# Side-chain requirements of a minibinder for a type I restriction-modification specificity protein

The site on this bacterial type I restriction-modification DNA specificity domain-containing protein posed a mixed chemical problem. Its helices presented aliphatic and aromatic side chains that needed nonpolar cover, while nearby loops exposed backbone groups that needed hydrogen-bond partners. A 64-residue minibinder had to match both kinds of surface.

Target sequence: MTGSYPVYGATGLIGYTNNYAYNGESILIVKDGSGVGSLSYVNDHFSVIGTLNYLTAKENYSILYLYYALMAFNFTPYITGMAIPHIYFKDYGKAKLFYPSIEKRIRIASLLHNIEQKLVVEQNLVISLSAQKSYLLRMLFI

Starting binder sequence: QALFAPGQLGVNGKFPEVREAFLALVRAVVLGEPEKARAANPGLSDDEREDMPSASDLFRDLDQ

Predicted structure:
């Protein structure tokens, strides 16, 4: 493979390819399986496979606010299927979203984005400390 | 700045409590208090509630 464009599945990055389905701000959404309605934000070249679909903003709407607005949305009434849950854009696309003034949208998106980024950093630190703890515990048993 | 990759926060089964707390915060900030959002709508006409855009008004679903 000469390409370096990521391919995303339900569990995250799964590989790279020469091609991409889209380039730009997008929301990845799990459309099938136990994780339906789970969202991720991407802003570059990418493709999706498996249980993921992707959404882009119409016109020039800022997708970062829309990402958090959709994250606040309850997908449960739109889930169909008994053995394997599904959601369809034709169904949940009818749901109303809170779309306040642009000033409020910028404020909300900045607040939540900053918090999410800090939580990701803290999560990564805890993972690193857990690995160090495991190493130190092995050394104490020597 | 780096893009959010799918599953950055709590997706691999680690830190589900952090993910759920963040989702609760997102709902509180975007919707306000959920009970207040529902209660604040008793005075709104059906026309005022229908002025809110749908997801299909805002998003494009790009199929293969």
């Amino acid at each position: 493979m000469t390409g370096s464009y990521p391919v995303y599945g339900a569990t995250g990055l799964i590989g790279y390819t020469n091609n991409y389905a889209y380039n730009g701000e997008s929301i990845l959404i799990v459309k099938d399986g136990s994780g339906v309605g789970s969202l991720s934000y991407v802003n570059d070249h990418f493709s999706v496979i498996g249980t993921l679909n992707y959404l882009t903003a119409k016109e020039n709407y800022s997708i970062l606010y829309l990402y958090y607005a959709l994250m606040a949305f309850n997908f449960t009434p739109y889930i169909t299927g008994m053995a394997i849950p599904h959601i369809y854009f034709k169904d949940y696309g009818k749901a109303k979203l809170f779309y306040p003034s642009i000033e409020k949208r910028i404020r909300i998106a900045s607040l939540l984005h900053n918090i999410e980024q800090k939580l990701v950093v803290e999560q990564n630190l805890v993972i690193s400390l857990s690995a160090q703890k495991s190493y130190l515990l092995r050394m104490l048993f020597i | 700045q780096a893009l959010f990759a799918p599953g950055q926060l709590g997706v691999n089964g680690k830190f589900p409590e952090v993910r759920e707390a963040f989702l609760a915060l997102v709902r509180a900030v975007v919707l306000g208090e959920p009970e207040k959002a529902r209660a604040a709508n008793p005075g709104l006409s059906d026309d005022e509630r229908e002025d809110m855009p749908s997801a299909s008004d805002l998003f494009r679903d790009l199929d293969q």

All structures and binding effects described here were predicted by computation, and none was measured experimentally.

In the starting model, the binder's first helix lay against the target's helices, with loops on either side extending the interface. Each variant was made from the current lead, the best design up to that point, and compared with it. Substitutions always refer to the binder.

## 1. p.Leu62Thr

The p.Leu62Thr substitution was predicted to leave binding about the same. In the binder's C-terminal loop, leucine had rested against target Tyr22, Tyr54 and Thr56. The smaller, polar threonine kept the Tyr54 contact and formed hydrogen bonds to that residue's backbone and to target Asn53, which may have offset the lost nonpolar contact.

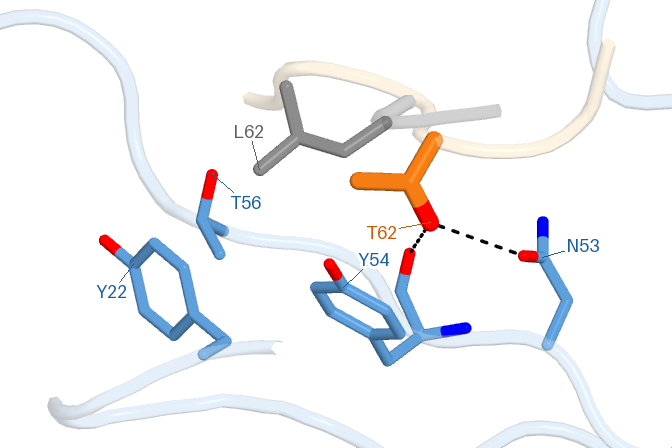
The p.Leu62Thr site, with the old side chain in gray, the new one in orange, and target Tyr22, Asn53, Tyr54 and Thr56 in blue. The close-ups each come from a single predicted structure, whose polar contacts are dashed; the text follows the consensus of the predictions, so the two can differ.

## 2. p.Arg60Met

No appreciable change in affinity was expected from p.Arg60Met. Methionine lost this loop position's hydrogen bond to the backbone of target Ala57, but preserved the main-chain pairing with Thr56 and the contact with Lys58. Arginine's positive charge therefore appeared dispensable.

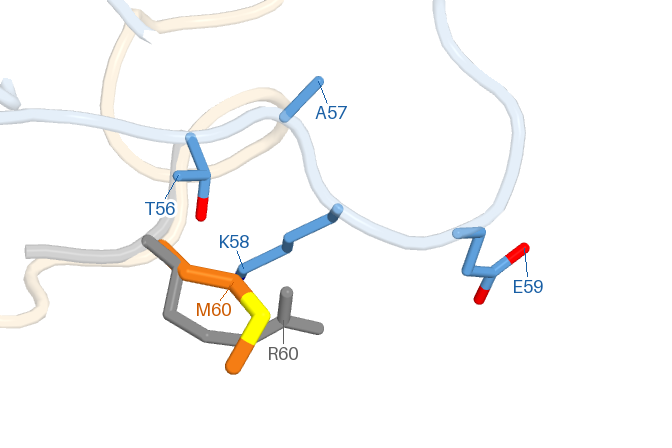
The p.Arg60Met site with target Thr56, Ala57, Lys58 and Glu59.

## 3. p.Leu62Glu

With p.Leu62Glu, predicted binding stayed level with the current lead. Glutamate gave up target Tyr22 but remained against Tyr54 and Thr56, adding a backbone pairing with the former and a hydrogen bond to the latter. Nearby, binder Asp63 gained a salt bridge to target Lys31, while binder Asp61 left target Leu55. The more polar arrangement brought no evident net benefit.

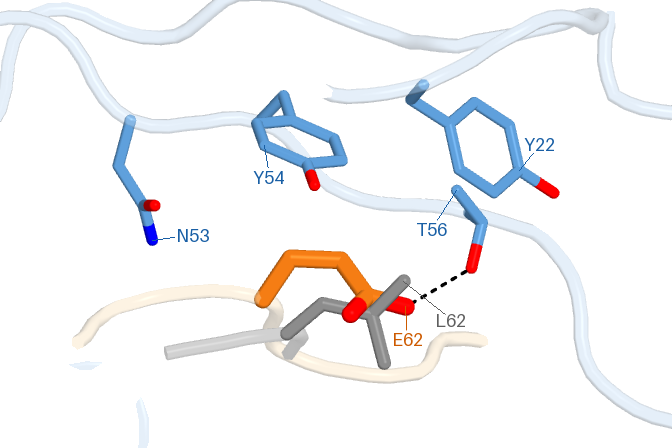
Target Tyr22, Asn53, Tyr54 and Thr56 around p.Leu62Glu.

## 4. p.Asp61Glu

Lengthening an acidic loop residue through p.Asp61Glu was expected to have little effect on affinity. Glutamate retained aspartate's hydrogen bond to target Asn53 and its contacts with Leu55 and Phe89, and also leaned against Asn53. The loop seemed able to accommodate an extra methylene while the acid did much the same job.

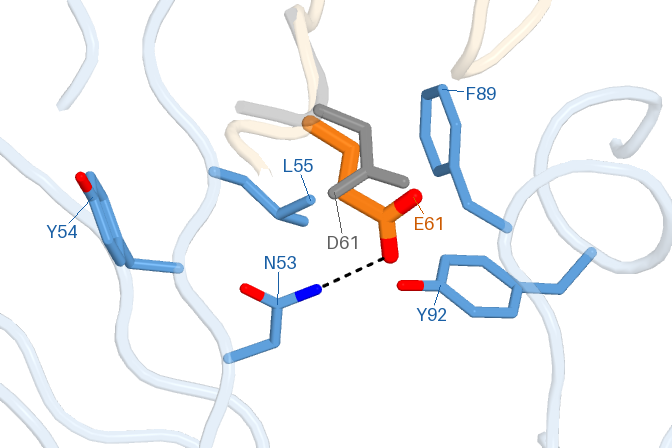
The p.Asp61Glu site with target Asn53, Tyr54, Leu55, Phe89 and Tyr92.

## 5. p.Leu25Met

In the first helix, p.Leu25Met was predicted neither to strengthen nor to weaken binding. Methionine covered target Leu112 and Ile115 as leucine had, suggesting that either nonpolar shape suited this patch. Elsewhere, binder Leu3 gained contacts with target Tyr41, Leu64 and Gln117, while binder Leu9 lost target Leu119 and Val120.

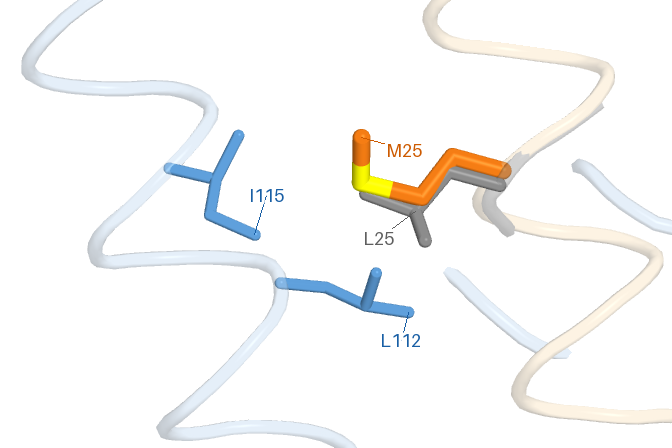
Target Leu112 and Ile115 beside p.Leu25Met.

## 6. p.Pro6Val

Modelled affinity was essentially unchanged by p.Pro6Val. Proline, in the N-terminal loop, had lain against target Tyr8, Leu28 and Ser40, whereas valine met target Glu116. Removing the proline ring frees the backbone, and the loop may have found another, comparably favorable position.

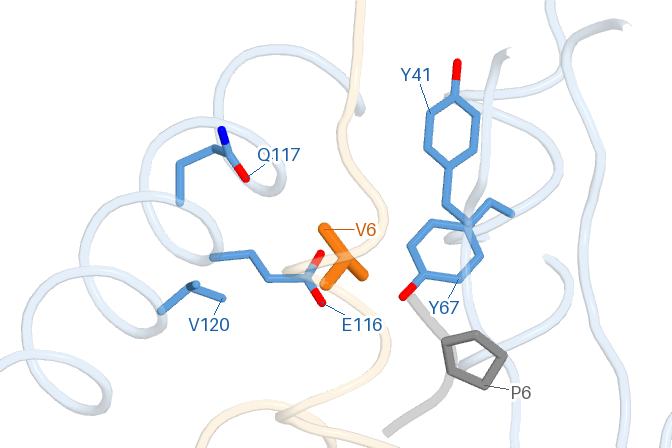
The p.Pro6Val site with target Tyr41, Tyr67, Glu116, Gln117 and Val120, the old binder overlaid on the new pose.

## 7. p.Leu3Phe

The p.Leu3Phe variant was expected to bind about as well as the current lead. Leucine had no persistent partner, while phenylalanine reached from the loop to target Tyr8, Gly12, Leu28, Ser40 and Val42. An aromatic ring can cover a broad surface, and the contacts did not explain why this brought no advantage.

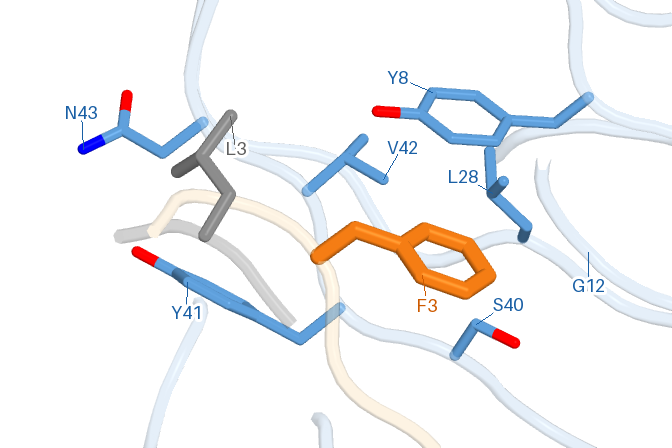
Target Tyr8, Gly12, Leu28, Ser40, Tyr41, Val42 and Asn43 around p.Leu3Phe.

## 8. p.Pro6Thr

Predicted binding held steady with p.Pro6Thr. Threonine only grazed target Leu39 and Ser40, in place of proline's contacts with Tyr8, Leu28 and Ser40, and binder Gln1 picked up target Asp44. Together with the valine variant, this suggested that the proline's contacts were replaceable.

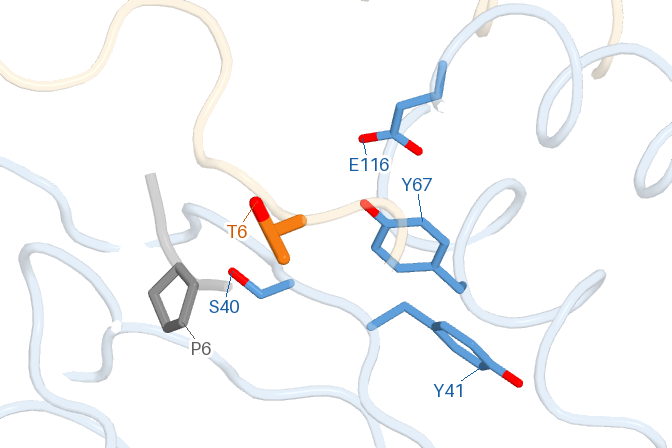
The p.Pro6Thr site with target Ser40, Tyr41, Tyr67 and Glu116, the old binder overlaid on the new pose.

## 9. p.Val26Leu

The p.Val26Leu substitution was predicted to weaken binding and was not kept. From the first helix, leucine touched the same target residues as valine: Tyr68, Met71, Ala72 and Leu112. However, binder Phe22 and Leu23 lost target Met71, and binder Leu25 lost target Leu112, although binder Val30 gained target Ala69. The longer side chain probably crowded a space that valine already filled, disturbing the fit of its neighbors.

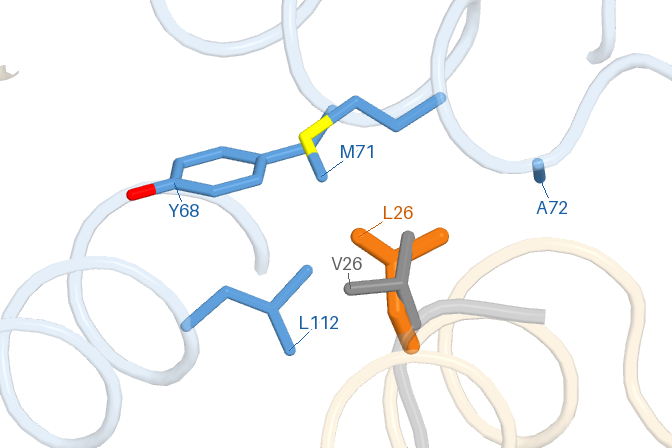
Target Tyr68, Met71, Ala72 and Leu112 around p.Val26Leu.

## 10. p.Arg60Val

Affinity was expected to remain similar after p.Arg60Val. Like methionine, valine lost the hydrogen bond to target Ala57 but kept the backbone pairing with Thr56 and the contact with Lys58. Tolerance of such different side chains implied that this position worked largely through its main chain.

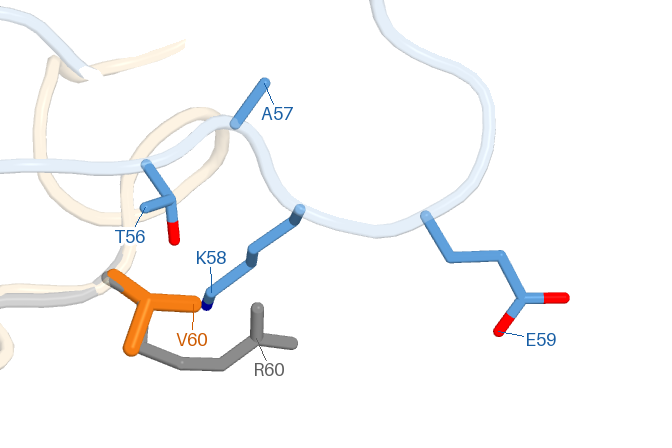
The p.Arg60Val site with target Thr56, Ala57, Lys58 and Glu59.

## 11. p.Lys14Leu

The p.Lys14Leu substitution was expected to enhance affinity, and this variant replaced the starting design as the current lead. In the loop before the first helix, lysine had only brushed target Gln123. Leucine settled against target Leu119 and Val120, a nonpolar patch that plausibly suited it better than a charged residue.

The surrounding loop also rearranged. Binder Leu9 left that same patch, binder Val11 gained contact with target Met71 and a backbone hydrogen bond to target Glu116, and binder Asn12 hydrogen-bonded to the backbone of target Leu39. Some of the benefit may have come from these shifts.

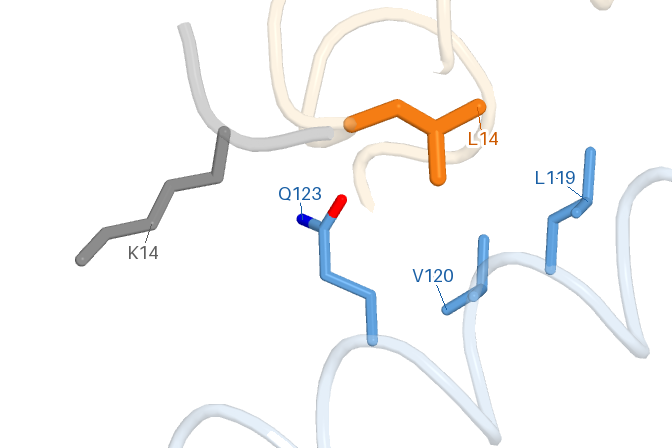
The p.Lys14Leu site with target Leu119, Val120 and Gln123, the old binder overlaid on the new pose.

## 12. p.Leu62Ile

Against the new lead, p.Leu62Ile made no clear difference to predicted binding. Leucine had touched target Tyr22 and Tyr54 in this background, and its beta-branched isomer kept only Tyr54. As with threonine and glutamate, losing Tyr22 seemed to cost little.

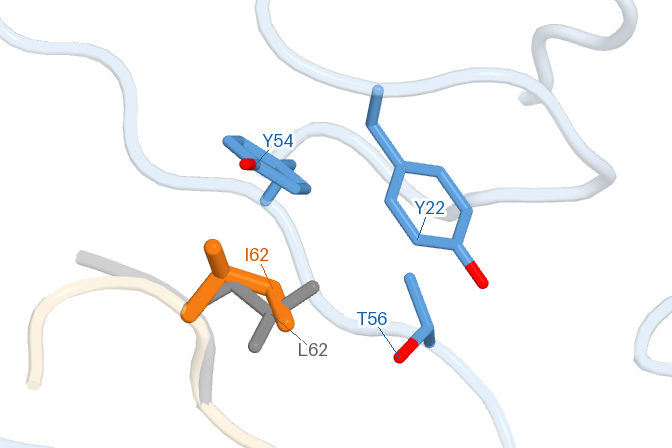
Target Tyr22, Tyr54 and Thr56 beside p.Leu62Ile.

## 13. p.Leu14Ala

Shortening the side chain through p.Leu14Ala was expected to reduce affinity, so leucine stayed. Alanine lost target Leu119 and Val120 and, like the original lysine, barely reached Gln123. Binder Val11 also lost target Met71, and binder Phe4 lost target Tyr41 and Glu116. This suggested that leucine's advantage depended on its nonpolar bulk, beyond simply removing a charge.

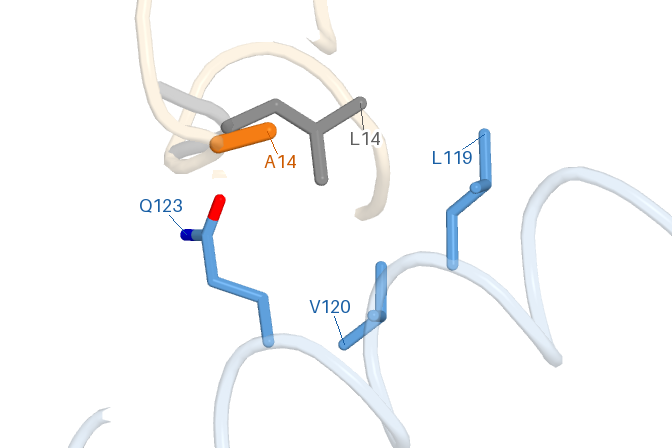
The p.Leu14Ala site with target Leu119, Val120 and Gln123.

## 14. p.Ala2Arg

Near the N-terminus, p.Ala2Arg was predicted to be neutral for binding. Neither alanine nor arginine held a lasting contact with the target. The added charge probably remained in solvent, where it could contribute little.

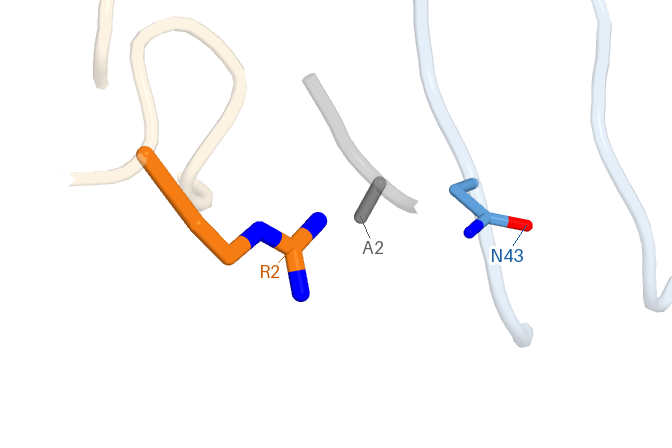
The p.Ala2Arg site with target Asn43, the old binder overlaid on the new pose.

## 15. p.Leu3Lys

The p.Leu3Lys variant roughly matched the current lead in expected affinity. In this lead, leucine lay against target Tyr41, Leu64 and His113, whereas lysine only skimmed His113 and Gln117. Nonpolar contact from this loop position thus appeared optional, consistent with the phenylalanine variant.

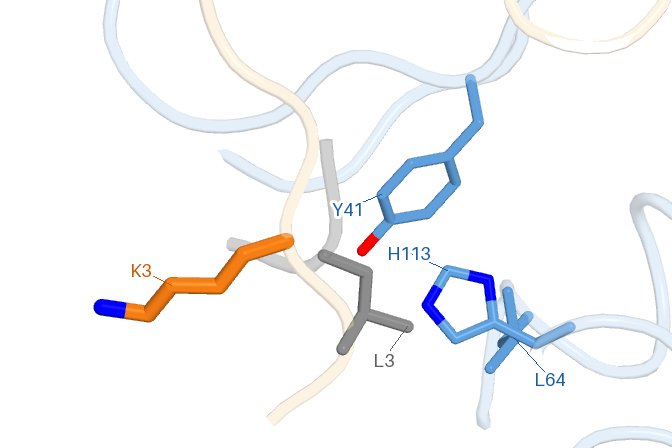
Target Tyr41, Leu64 and His113 around p.Leu3Lys.

## 16. p.Pro34Arg

The p.Pro34Arg substitution was predicted to strengthen binding greatly, and it joined p.Lys14Leu in the current lead. Both proline and arginine touched target Phe98 from the first helix, and arginine made no salt bridge to the target. The neighboring binder Glu33, however, gained contacts with target Phe98 and Ile108. Farther away, the changes included binder Asp61 losing target Asn53 and Leu55.

Proline lacks a backbone amide hydrogen and constrains helical geometry, so replacing it may have let this stretch sit better against the target. The contacts alone did not explain the size of the effect.

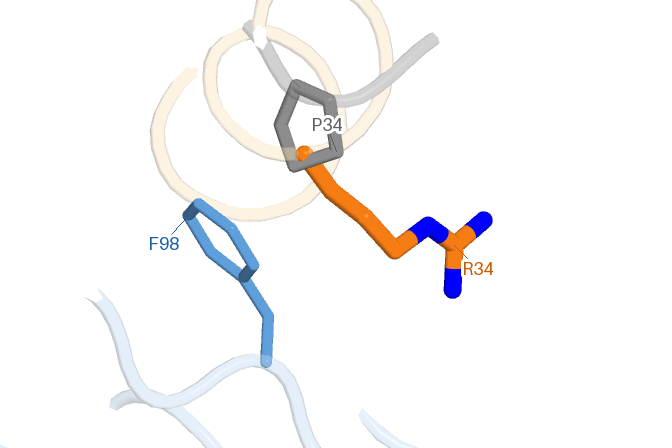
Target Phe98 beside p.Pro34Arg.

## 17. p.Gly7Val

Little change in affinity was expected for p.Gly7Val. Glycine had made only glancing contact with target Tyr8 and Leu13, while valine paired its backbone with Leu13, and binder Gln8 engaged target Thr11. In exchange, binder Ala2 lost its hydrogen bond to target His113, and binder Leu3 left target Tyr41 and Asn43. The loop apparently traded one attachment for another.

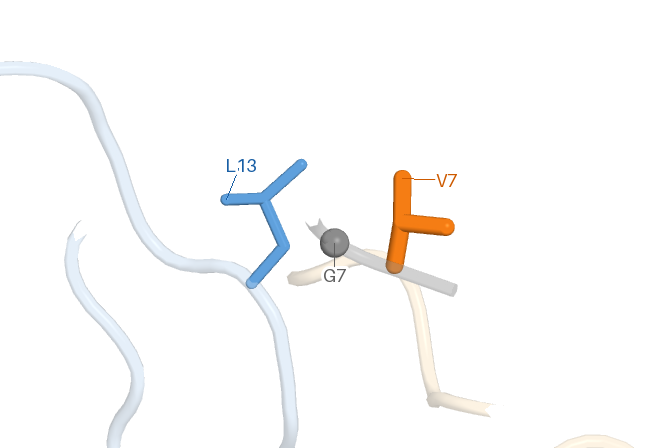
The p.Gly7Val site with target Leu13.

## 18. p.Met52Leu

Binding was predicted to stay much the same with p.Met52Leu. Methionine had stretched from its loop along target Lys96, Leu97 and Phe98, and the shorter leucine kept Lys96 and Phe98. A nonpolar residue of similar volume seemed sufficient.

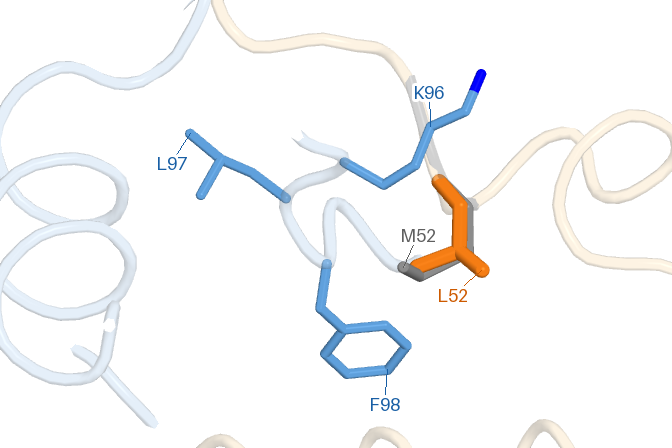
Target Lys96, Leu97 and Phe98 around p.Met52Leu.

## 19. p.Phe4Asn

The p.Phe4Asn substitution left predicted affinity about where it was. Phenylalanine had rested on target His113, Glu116 and Gln117, whereas the small, polar asparagine found no stable partner. Binder Ala2 and Leu3 also lost contacts, again suggesting that the start of the chain contributed little.

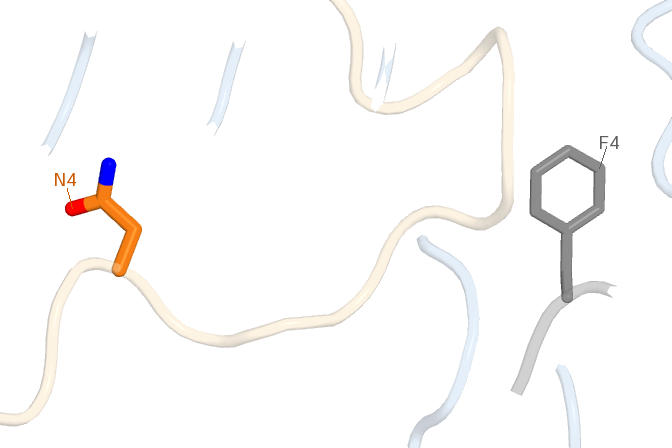
The p.Phe4Asn site, the old binder overlaid on the new pose, with no target residue near enough to draw.

## Final design and what the target favored

The best design overall was p.Lys14Leu + p.Pro34Arg, which was predicted to bind far more strongly than the starting design. Its interface was modelled with confidence.

Final binder sequence: QALFAPGQLGVNGLFPEVREAFLALVRAVVLGEREKARAANPGLSDDEREDMPSASDLFRDLDQ

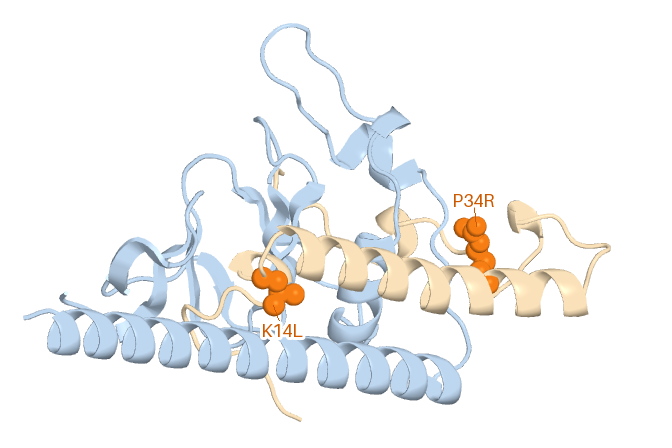
The whole final complex, with the target in pale blue, the binder in pale orange, and side chains that differ from the start as orange spheres.

The predictions favored a closely fitted nonpolar helix face. Binder Phe22, Leu25, Val26 and Val29 covered the target surface around Tyr68, Met71, Ala72, Leu112 and Ile115. In the C-terminal loop, binder Leu58 and Phe59 met target side chains including Leu66, Leu70, Phe89 and Leu97, while binder positions 53, 55, 56, 58 and 60 paired with the target's backbone. Of all these positions, only 25, 26 and 60 were varied, so the importance of the others was inferred from structure alone.

At binder position 14, the models preferred a nonpolar side chain large enough to reach target Leu119 and Val120. They favored compact valine at 26 and arginine over proline at 34, although whether other helix-compatible residues would serve there remained untested. Leucine and methionine both suited 25 and 52. Positions 2, 3, 4, 6, 7 and 60 to 62 accepted every replacement tried, and extra contacts there brought no predicted gain. The choices to avoid, according to the predictions, were lysine or alanine at 14, the bulkier leucine at 26, and proline at 34.